# Side-chain requirements of a nanobody against prefoldin subunit beta

An exposed, charged helix poses an awkward chemical problem. It offers little nonpolar surface to bury, and its glutamates, lysines and arginines are already well solvated, so a binder must compensate for the water it displaces. The site considered here is such a surface on prefoldin subunit beta from the TACK group of archaea, and the binder is a nanobody.

The target sequence is: MEREPELPPEIREQLTRLQQLQQTLQAIVTQKQQLELEKAEIEKASSELEKSAEGTTVYKNIGNILIKSERQKLLDELKERRELTETRVTVLGKQEERTRTRLTELQQKLQSRFGSQTESK

The starting nanobody is: EVQLVESGGGLVQPGRSLTLSCAASGFIIGNMLLGWYRQAPGKQRELVAAILGTNIVYADSVKGRFTISRDNAKNSIYLQMNSLRPEDTALYYCAAQDSTGSNSYWGQGTQVTVSS

Predicted starting complex, target first:
Amino acid sequence: MEREPELPPEIREQLTRLQQLQQTLQAIVTQKQQLELEKAEIEKASSELEKSAEGTTVYKNIGNILIKSERQKLLDELKERRELTETRVTVLGKQEERTRTRLTELQQKLQSRFGSQTESK
Amino acid sequence: EVQLVESGGGLVQPGRSLTLSCAASGFIIGNMLLGWYRQAPGKQRELVAAILGTNIVYADSVKGRFTISRDNAKNSIYLQMNSLRPEDTALYYCAAQDSTGSNSYWGQGTQVTVSS
Repeated sequence: MEREPELPPEIREQLTRLQQLQQTLQAIVTQKQQLELEKAEIEKASSELEKSAEGTTVYKNIGNILIKSERQKLLDELKERRELTETRVTVLGKQEERTRTRLTELQQKLQSRFGSQTESK
Repeated sequence: EVQLVESGGGLVQPGRSLTLSCAASGFIIGNMLLGWYRQAPGKQRELVAAILGTNIVYADSVKGRFTISRDNAKNSIYLQMNSLRPEDTALYYCAAQDSTGSNSYWGQGTQVTVSS
């Protein structure tokens, strides 16, 4: 039976590593998308609250319960939450960059090895 | 109650070192986003350093001089500040955010003053 050469065990392990990096990257991208949606919601809430008059009665929704609050307190809380949410996006962006770099490096190493091994038809 | 309490600030000369500590109570810092921010007089609050899992970021102005760390056993966050400059003078805050982003916690700040 004439088959194509089986991959060396070291290369099989690196292909598994490649797949793990791809899965990690997709998870990071998904997390960033969710955080961008949250950031947009925070910014929209802040904008609407800023349009309201000072002294306007406002309510905070906590688990299907509306709790009376103060306009300026809510603005401050939204600002602080936005700052930390933005920081989380920044940290995930660094993780994404690092993961993409490692993914590219591993892909290049594997391509070079396959190129060497597949010279004949 | 839930709180973050910073300590370790003070007056130091340029070129010296200082370690800030932040103790969390009422929650476990675990895998939360953890960060240090600072606000100089008349300026906007800026990120200094943050940890999320094994990922760490630093502001360009402090890279190579400051080190953020955490000790989960002590439920604490640290900022080692080396080679301090007058430009590092600010009120330093620690902060934490859970994985949902719904809960954000901020300390009251500790003052760092770098002056000859």

Residues are numbered sequentially along each chain, without an antibody numbering scheme. Each round compares a variant with the parent, the best design up to that point. All structures and changes in binding are computed predictions, unconfirmed by measurement.

## Round 1: N55W and G101D

Binder Asn55, in CDR2, hydrogen-bonds to target Gln95 and Arg98 and rests against Gln95, while the backbone of Gly101, in CDR3, bonds to target Arg81. N55W with G101D is predicted to be unfavorable for binding, and the parent stays. No reliable pose emerges, although the rigid indole may be hard to accommodate among these polar residues.

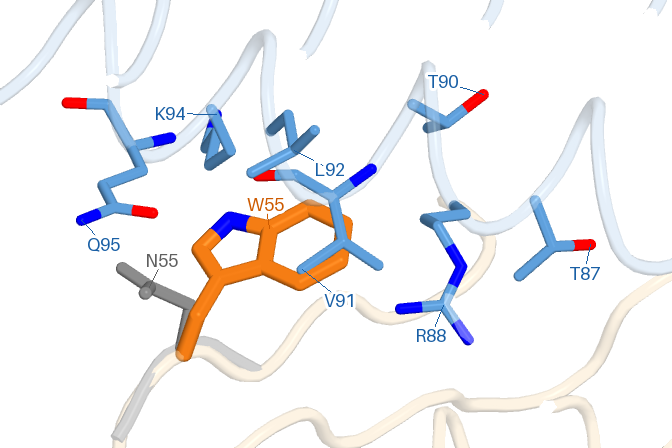
N55W is overlaid on the parent's pose near target Val91, Lys94 and Gln95, with the old side chain gray, the new one orange and target residues blue. In every panel, a dashed line is a polar contact in that particular model; the text goes by what most predictions agree on, which may be fewer bonds.

## Round 2: N55Y and G101D

Tyrosine now replaces the Asn55 amide that bonds to target Gln95 and Arg98, again alongside G101D. This variant roughly matches the parent in modelled binding and is not retained. Tyr55 lies against both target residues, Asp101 makes no lasting contact, and binder Ser102 gains a hydrogen bond to target Glu38. The new contacts plausibly offset the lost hydrogen bonds.

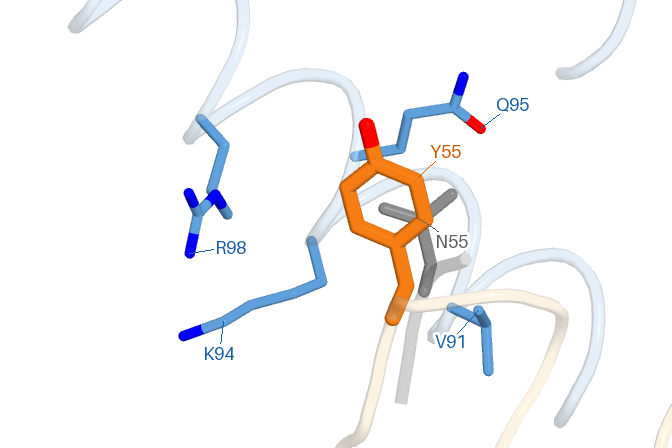
N55Y is shown with target Val91, Lys94, Gln95 and Arg98.

## Round 3: L33V and S99Y

Binder Leu33, in CDR1, sits against target Leu84, Thr87 and Arg88, whereas Ser99, in CDR3, only grazes that arginine. The computed outcome of L33V with S99Y is negative for binding, so both are set aside. The variant has no dependable pose. Valine may be too short to reach the helix, but the tyrosine could also be responsible.

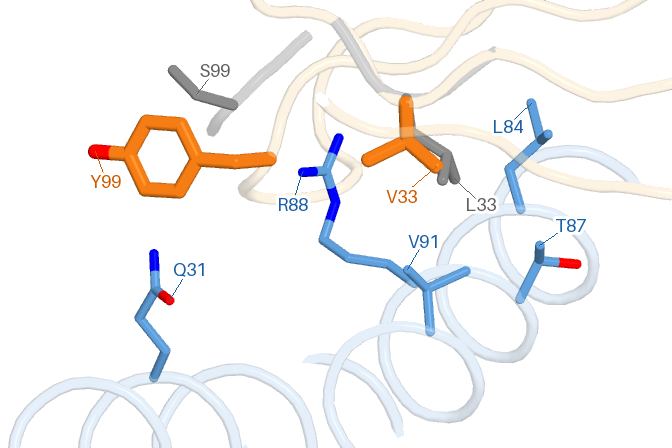
L33V and S99Y are overlaid on the parent's pose near target Leu84, Thr87 and Arg88.

## Round 4: L33N and A96R

L33N puts an amide where leucine meets target Leu84, Thr87 and Arg88, and A96R enlarges a CDR3 residue that scarcely reaches Leu84. The pair is predicted to weaken binding greatly and is discarded. No binding mode is resolved; burying either a polar amide or a new charge could be costly.

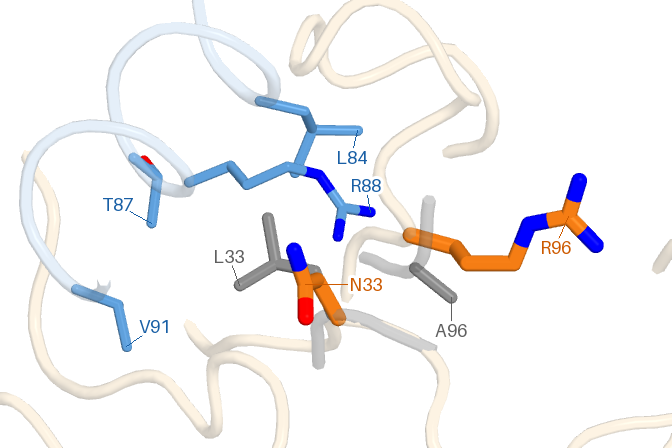
L33N and A96R are placed on the parent's pose beside target Leu84, Thr87, Arg88 and Val91.

## Round 5: D98N and S102G

In CDR3, Asp98 bonds through its backbone to target Arg88, and Ser102 lightly brushes target Arg81. With D98N and S102G, binding is expected to be looser, and the parent stands. The pose is uncertain. Neither original side chain makes a substantial target contact, so an effect on loop conformation is possible.

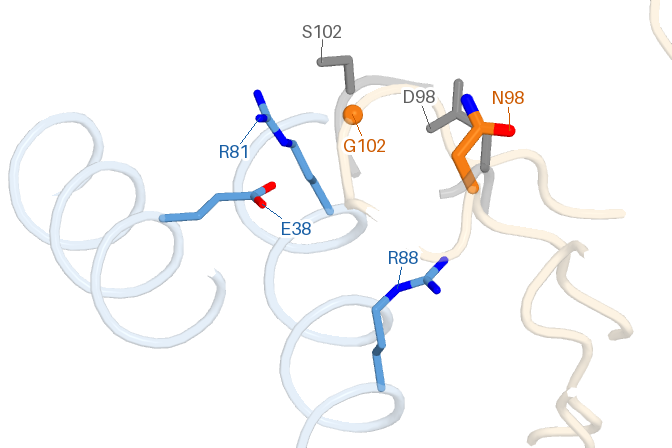
D98N and S102G are placed on the parent's pose with target Glu38, Arg81 and Arg88.

## Round 6: N55R and G101D

Arginine replaces binder Asn55, the partner of target Gln95 and Arg98, while G101D again alters the residue bonded to target Arg81. The modelled interface is far less stable, and the variant is dropped. It has no convincing pose, but because rounds 1 and 2 share G101D, the differences among the three trace to position 55. Repulsion from target Lys94 and Arg98 is a likely reason that arginine fares worst.

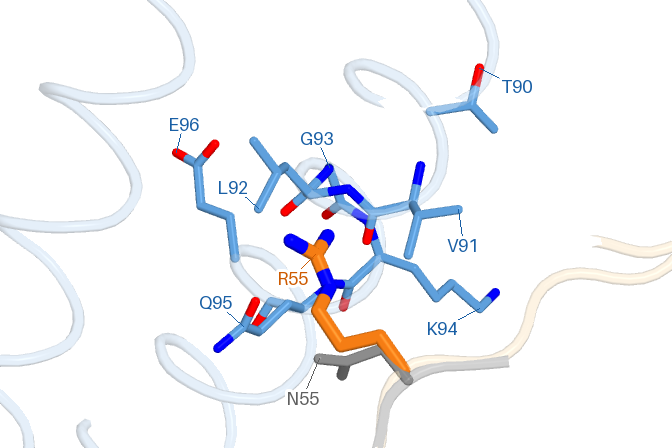
N55R is overlaid on the parent's pose near target Val91, Lys94 and Gln95.

## Round 7: A95M and S99N

Binder Ala95, in CDR3, contacts target Leu84, and Ser99 lies at the fringe of target Arg88. A95M with S99N is predicted to favor binding, and this variant becomes the parent. Met95 keeps the Leu84 contact, Asn99 remains peripheral, and binder Trp106 gains a hydrogen bond to target Glu80. Binder Leu33 loses target Leu84, and binder Gln97 loses its bond to target Thr85 and its backbone bond to Arg88. Methionine may cover the exposed leucine more fully, although its effect is not isolated.

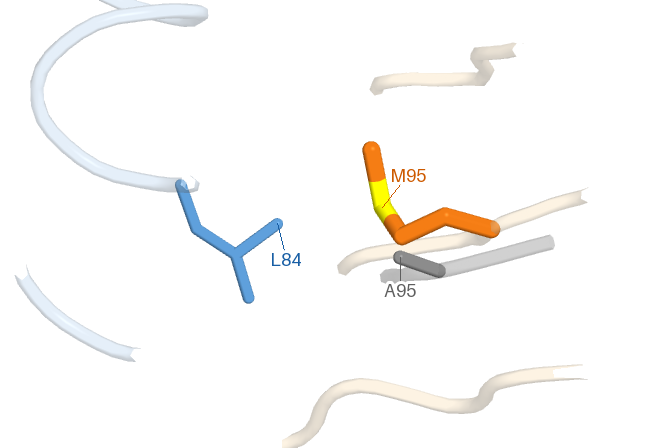
A95M is shown beside target Leu84.

## Round 8: L33V and N99P

L33V shortens the side chain lying on target Thr87 and Arg88, and N99P constrains a position that just reaches Arg88. The variant falls far short of the parent in predicted binding and is rejected. It adopts a different pose, with Val33 against target Leu7 and the Pro99 backbone bonded to target Arg12, suggesting that the original site no longer suits it.

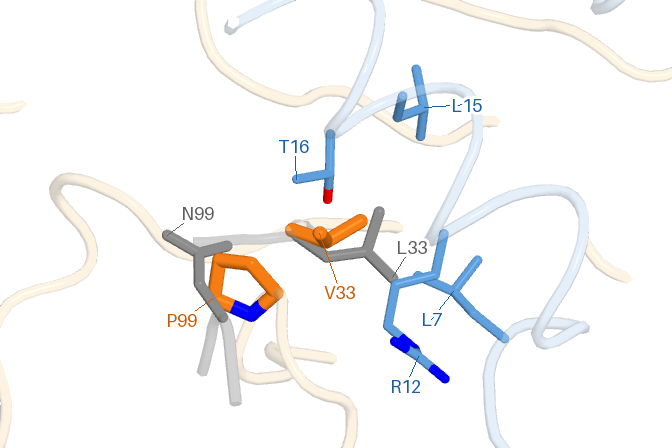
L33V and N99P are shown near target Leu7 and Arg12, with the parent superposed on the variant.

## Round 9: M95L and Q97R

Binder Met95 and Gln97 both contact target Leu84, and the glutamine also hydrogen-bonds to target Arg88. For M95L with Q97R, the computed outcome is strongly negative, leaving the parent in place. No trustworthy pose is available, but exchanging a hydrogen-bond partner of Arg88 for another cation is plausibly repulsive.

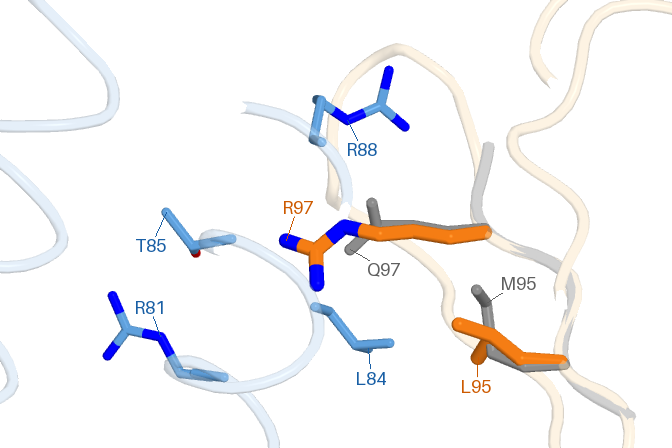
M95L and Q97R are overlaid on the parent's pose near target Arg81, Leu84 and Arg88.

## Round 10: A50W and N99W

Binder Ala50, in CDR2, makes marginal contact with target Thr87 and Val91, as binder Asn99 does with target Arg88. Tryptophan at both positions is expected to render the binder much less potent, and neither is kept. The complex is poorly defined, perhaps because an indole cannot fit where a methyl group already reaches the helix.

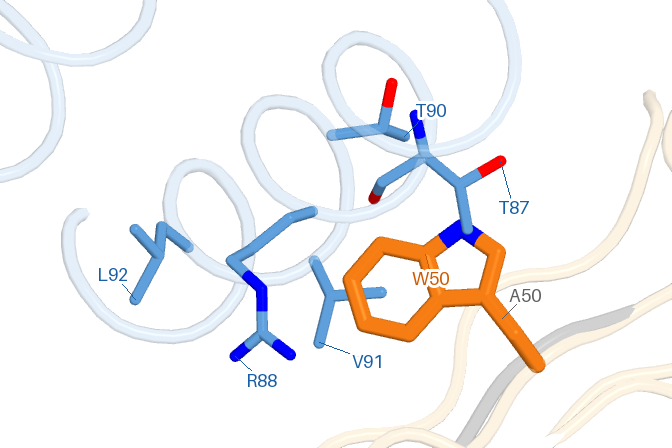
A50W is placed on the parent's pose beside target Thr87, Thr90 and Val91.

## Round 11: L33W and Q97K

L33W enlarges the residue against target Thr87 and Arg88, while Q97K replaces the amide that touches Leu84 and bonds to Arg88. Predicted binding is much looser, so the parent continues. Without a credible pose, crowding by tryptophan and repulsion between the lysine and Arg88 both remain conjectures.

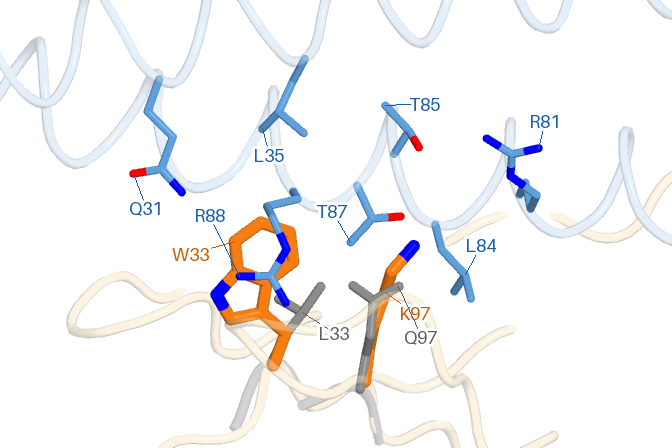
L33W and Q97K are overlaid on the parent's pose near target Leu84, Thr87 and Arg88.

## Round 12: L33I and A50G

L33I moves the branch point of the side chain contacting target Thr87 and Arg88, and A50G removes a methyl group near Thr87 and Val91. The interface is modelled as far less stable, and both mutations are discarded. No settled pose explains this, though the region may depend on exact shape as well as hydrophobicity.

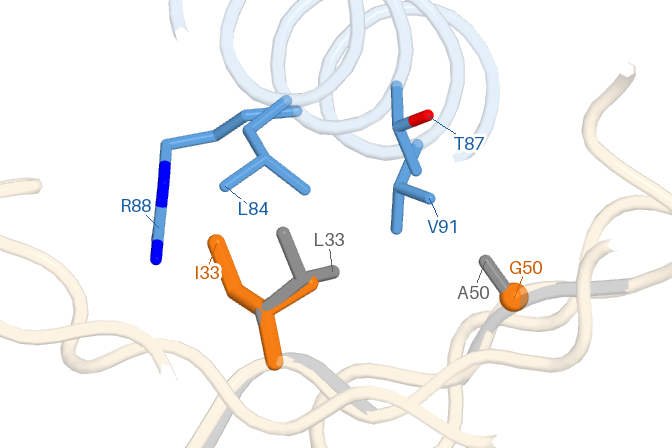
L33I and A50G are placed on the parent's pose with target Thr87, Arg88 and Val91.

## Round 13: N55V and I56D

In the parent, Asn55 touches target Gln95 and bonds to Arg98, while its CDR2 neighbor Ile56 hardly reaches target Lys94. N55V with I56D is computed to be favorable, and both are carried forward. Val55 lies against target Val91, Lys94, Gln95 and Arg98, and Asp56 forms a salt bridge and a backbone hydrogen bond with Lys94. Charge pairing and broader packing could each contribute.

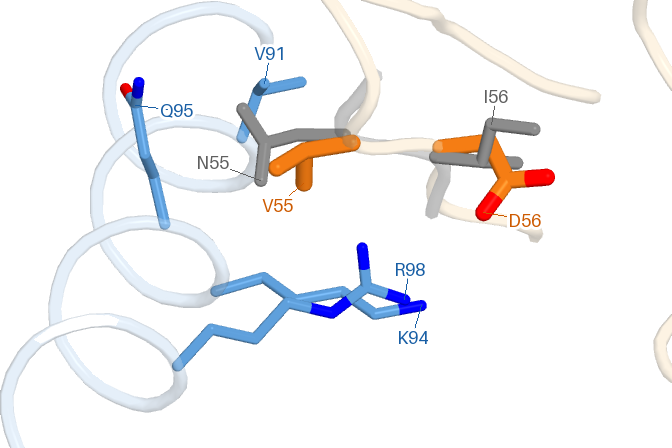
N55V and I56D are shown with target Val91, Lys94, Gln95 and Arg98.

## Round 14: V55N and N99P

V55N replaces the valine spanning target Val91, Lys94, Gln95 and Arg98, and N99P removes an asparagine that now hydrogen-bonds to target Arg88. The variant underperforms the parent in predicted binding and is not adopted. Asn55 resumes its Gln95 and Arg98 contacts, Pro99 merely skims Arg88, and binder Tyr37 gains contact with target Glu83. The lost Arg88 bond, a stiffer loop or narrower packing may account for the decline.

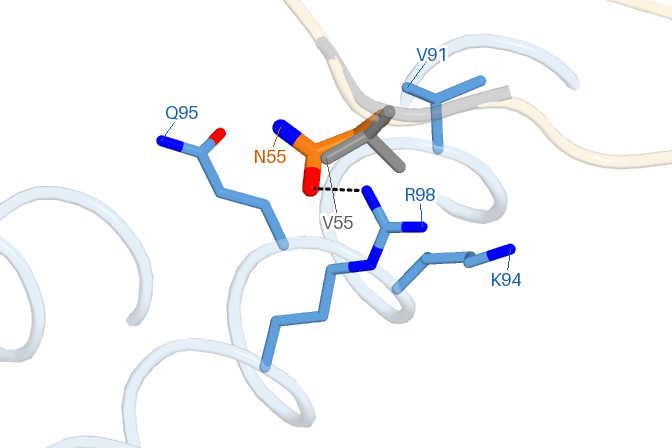
V55N is shown beside target Val91, Lys94, Gln95 and Arg98.

## Round 15: L33F and S104T

Binder Leu33 rests on target Thr87 and Arg88, and Ser104, in CDR3, hydrogen-bonds to target Glu80. The computed effect of L33F with S104T is strongly negative, and the parent is retained. Phe33 touches the same residues, while Thr104 trades the Glu80 bond for contact with target Leu84. Binder Gln97 loses Leu84, although binder Arg45 gains a salt bridge with Glu80. The added bulk may disturb packing around Leu84.

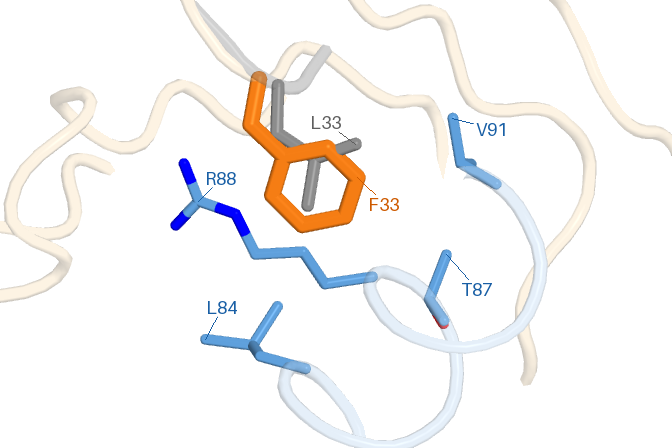
L33F is shown with target Leu84, Thr87, Arg88 and Val91.

## Round 16: T54D and V55N

In CDR2, the Thr54 backbone bonds to target Arg98, and Val55 contacts target Val91, Lys94, Gln95 and Arg98. T54D with V55N is predicted to make the binder more potent, giving a new parent. Asp54 keeps the backbone bond, and Asn55 touches Gln95 and bonds to Arg98. No new salt bridge appears, but a second carboxylate may complement this basic patch at longer range. The result also suggests that proline was the liability in round 14.

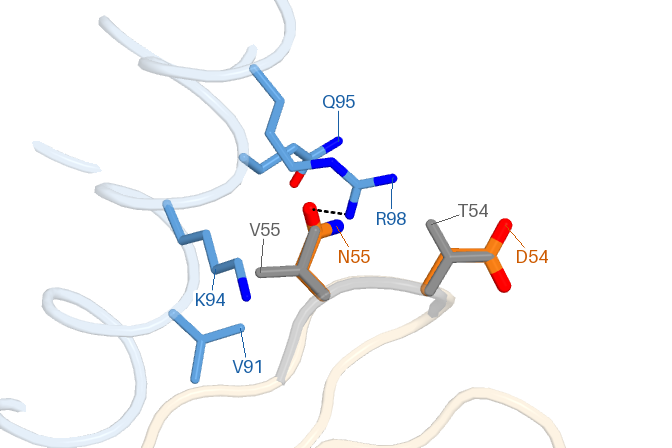
T54D and V55N are shown near target Val91, Lys94, Gln95 and Arg98.

## Round 17: D56I and S104E

D56I removes the carboxylate paired with target Lys94, and S104E replaces the hydroxyl bonded to target Glu80. Binding is expected to be far looser, and the parent holds. Ile56 loses both the salt bridge and the backbone bond, while Glu104 touches target Leu84 and brings negative charge close to Glu80. Electrostatics probably suffer at both ends of the site.

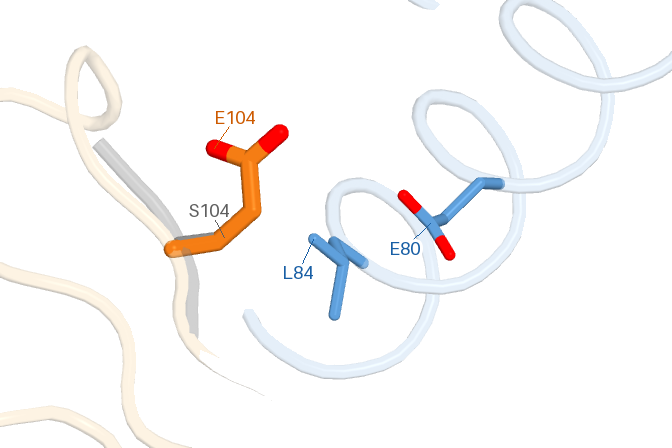
S104E is shown with target Glu80 and Leu84.

## Round 18: N55G and S104Y

N55G deletes the side chain engaging target Gln95 and Arg98, and S104Y enlarges the partner of target Glu80. The predicted interface is less stable, so neither is kept. Tyr104 preserves the hydrogen bond and lies against Glu80 and Leu84, but Gly55 makes little contact. Binder Asp56 switches from target Lys94 to Arg98, and binder Asn99 loses its bond to target Arg88. New links from binder Arg45 to target Glu80 and from the binder's Leu52 backbone to target Gln95 apparently fail to compensate.

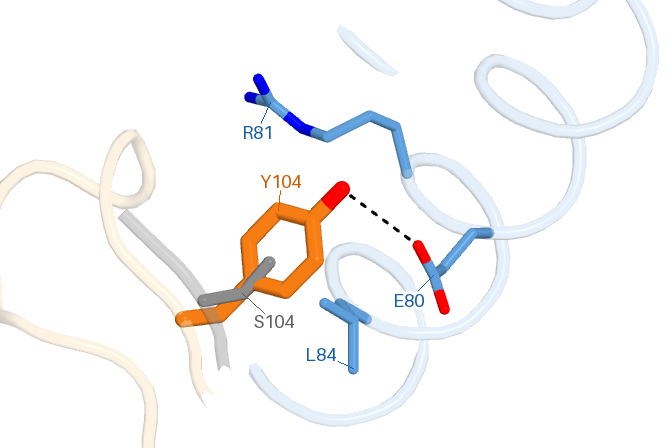
S104Y is shown beside target Glu80, Arg81 and Leu84.

## The resulting design and what the target favors

The best design is that of round 16, which carries T54D, I56D, A95M and S99N. It has a confidently modelled interface and is predicted to bind far better than the starting nanobody.

Its sequence is: EVQLVESGGGLVQPGRSLTLSCAASGFIIGNMLLGWYRQAPGKQRELVAAILGDNDVYADSVKGRFTISRDNAKNSIYLQMNSLRPEDTALYYCMAQDNTGSNSYWGQGTQVTVSS

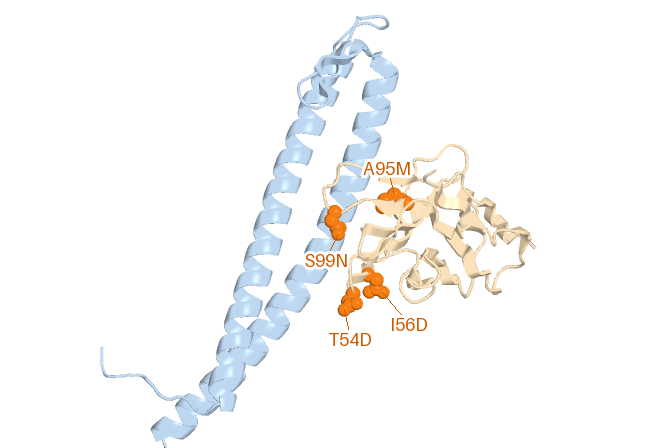
The whole complex is shown with the target pale blue, the binder pale orange and the side chains that differ from the start as orange spheres.

The predictions favor a binder that follows the changing chemistry of the helix. At the center, target Leu84, Thr87 and Val91 are covered by the binder's nonpolar Leu33, Leu47, Leu52, Val57, Met95 and Trp106, with Tyr37 adding a hydrogen bond to the threonine. Leucine at 33 and alanine at 50 are best retained, since every variant altering them ranks lower, although always with a second mutation.

The basic end, at target Lys94 and Arg98, favors aspartates at binder positions 54 and 56 around a compact asparagine or valine at 55, where tyrosine also seems tolerated. Target Arg88 is met by the neutral amides of binder Gln97 and Asn99 and the Asp98 backbone. At the acidic end, binder Ser104 and Trp106 hydrogen-bond to target Glu80, and binder Arg45 pairs with target Glu83. With the caution that paired mutations require, the predictions argue against positive charge at binder positions 55 and 97, negative charge at 104, proline at 99, and tryptophan at 33, 50 or 55.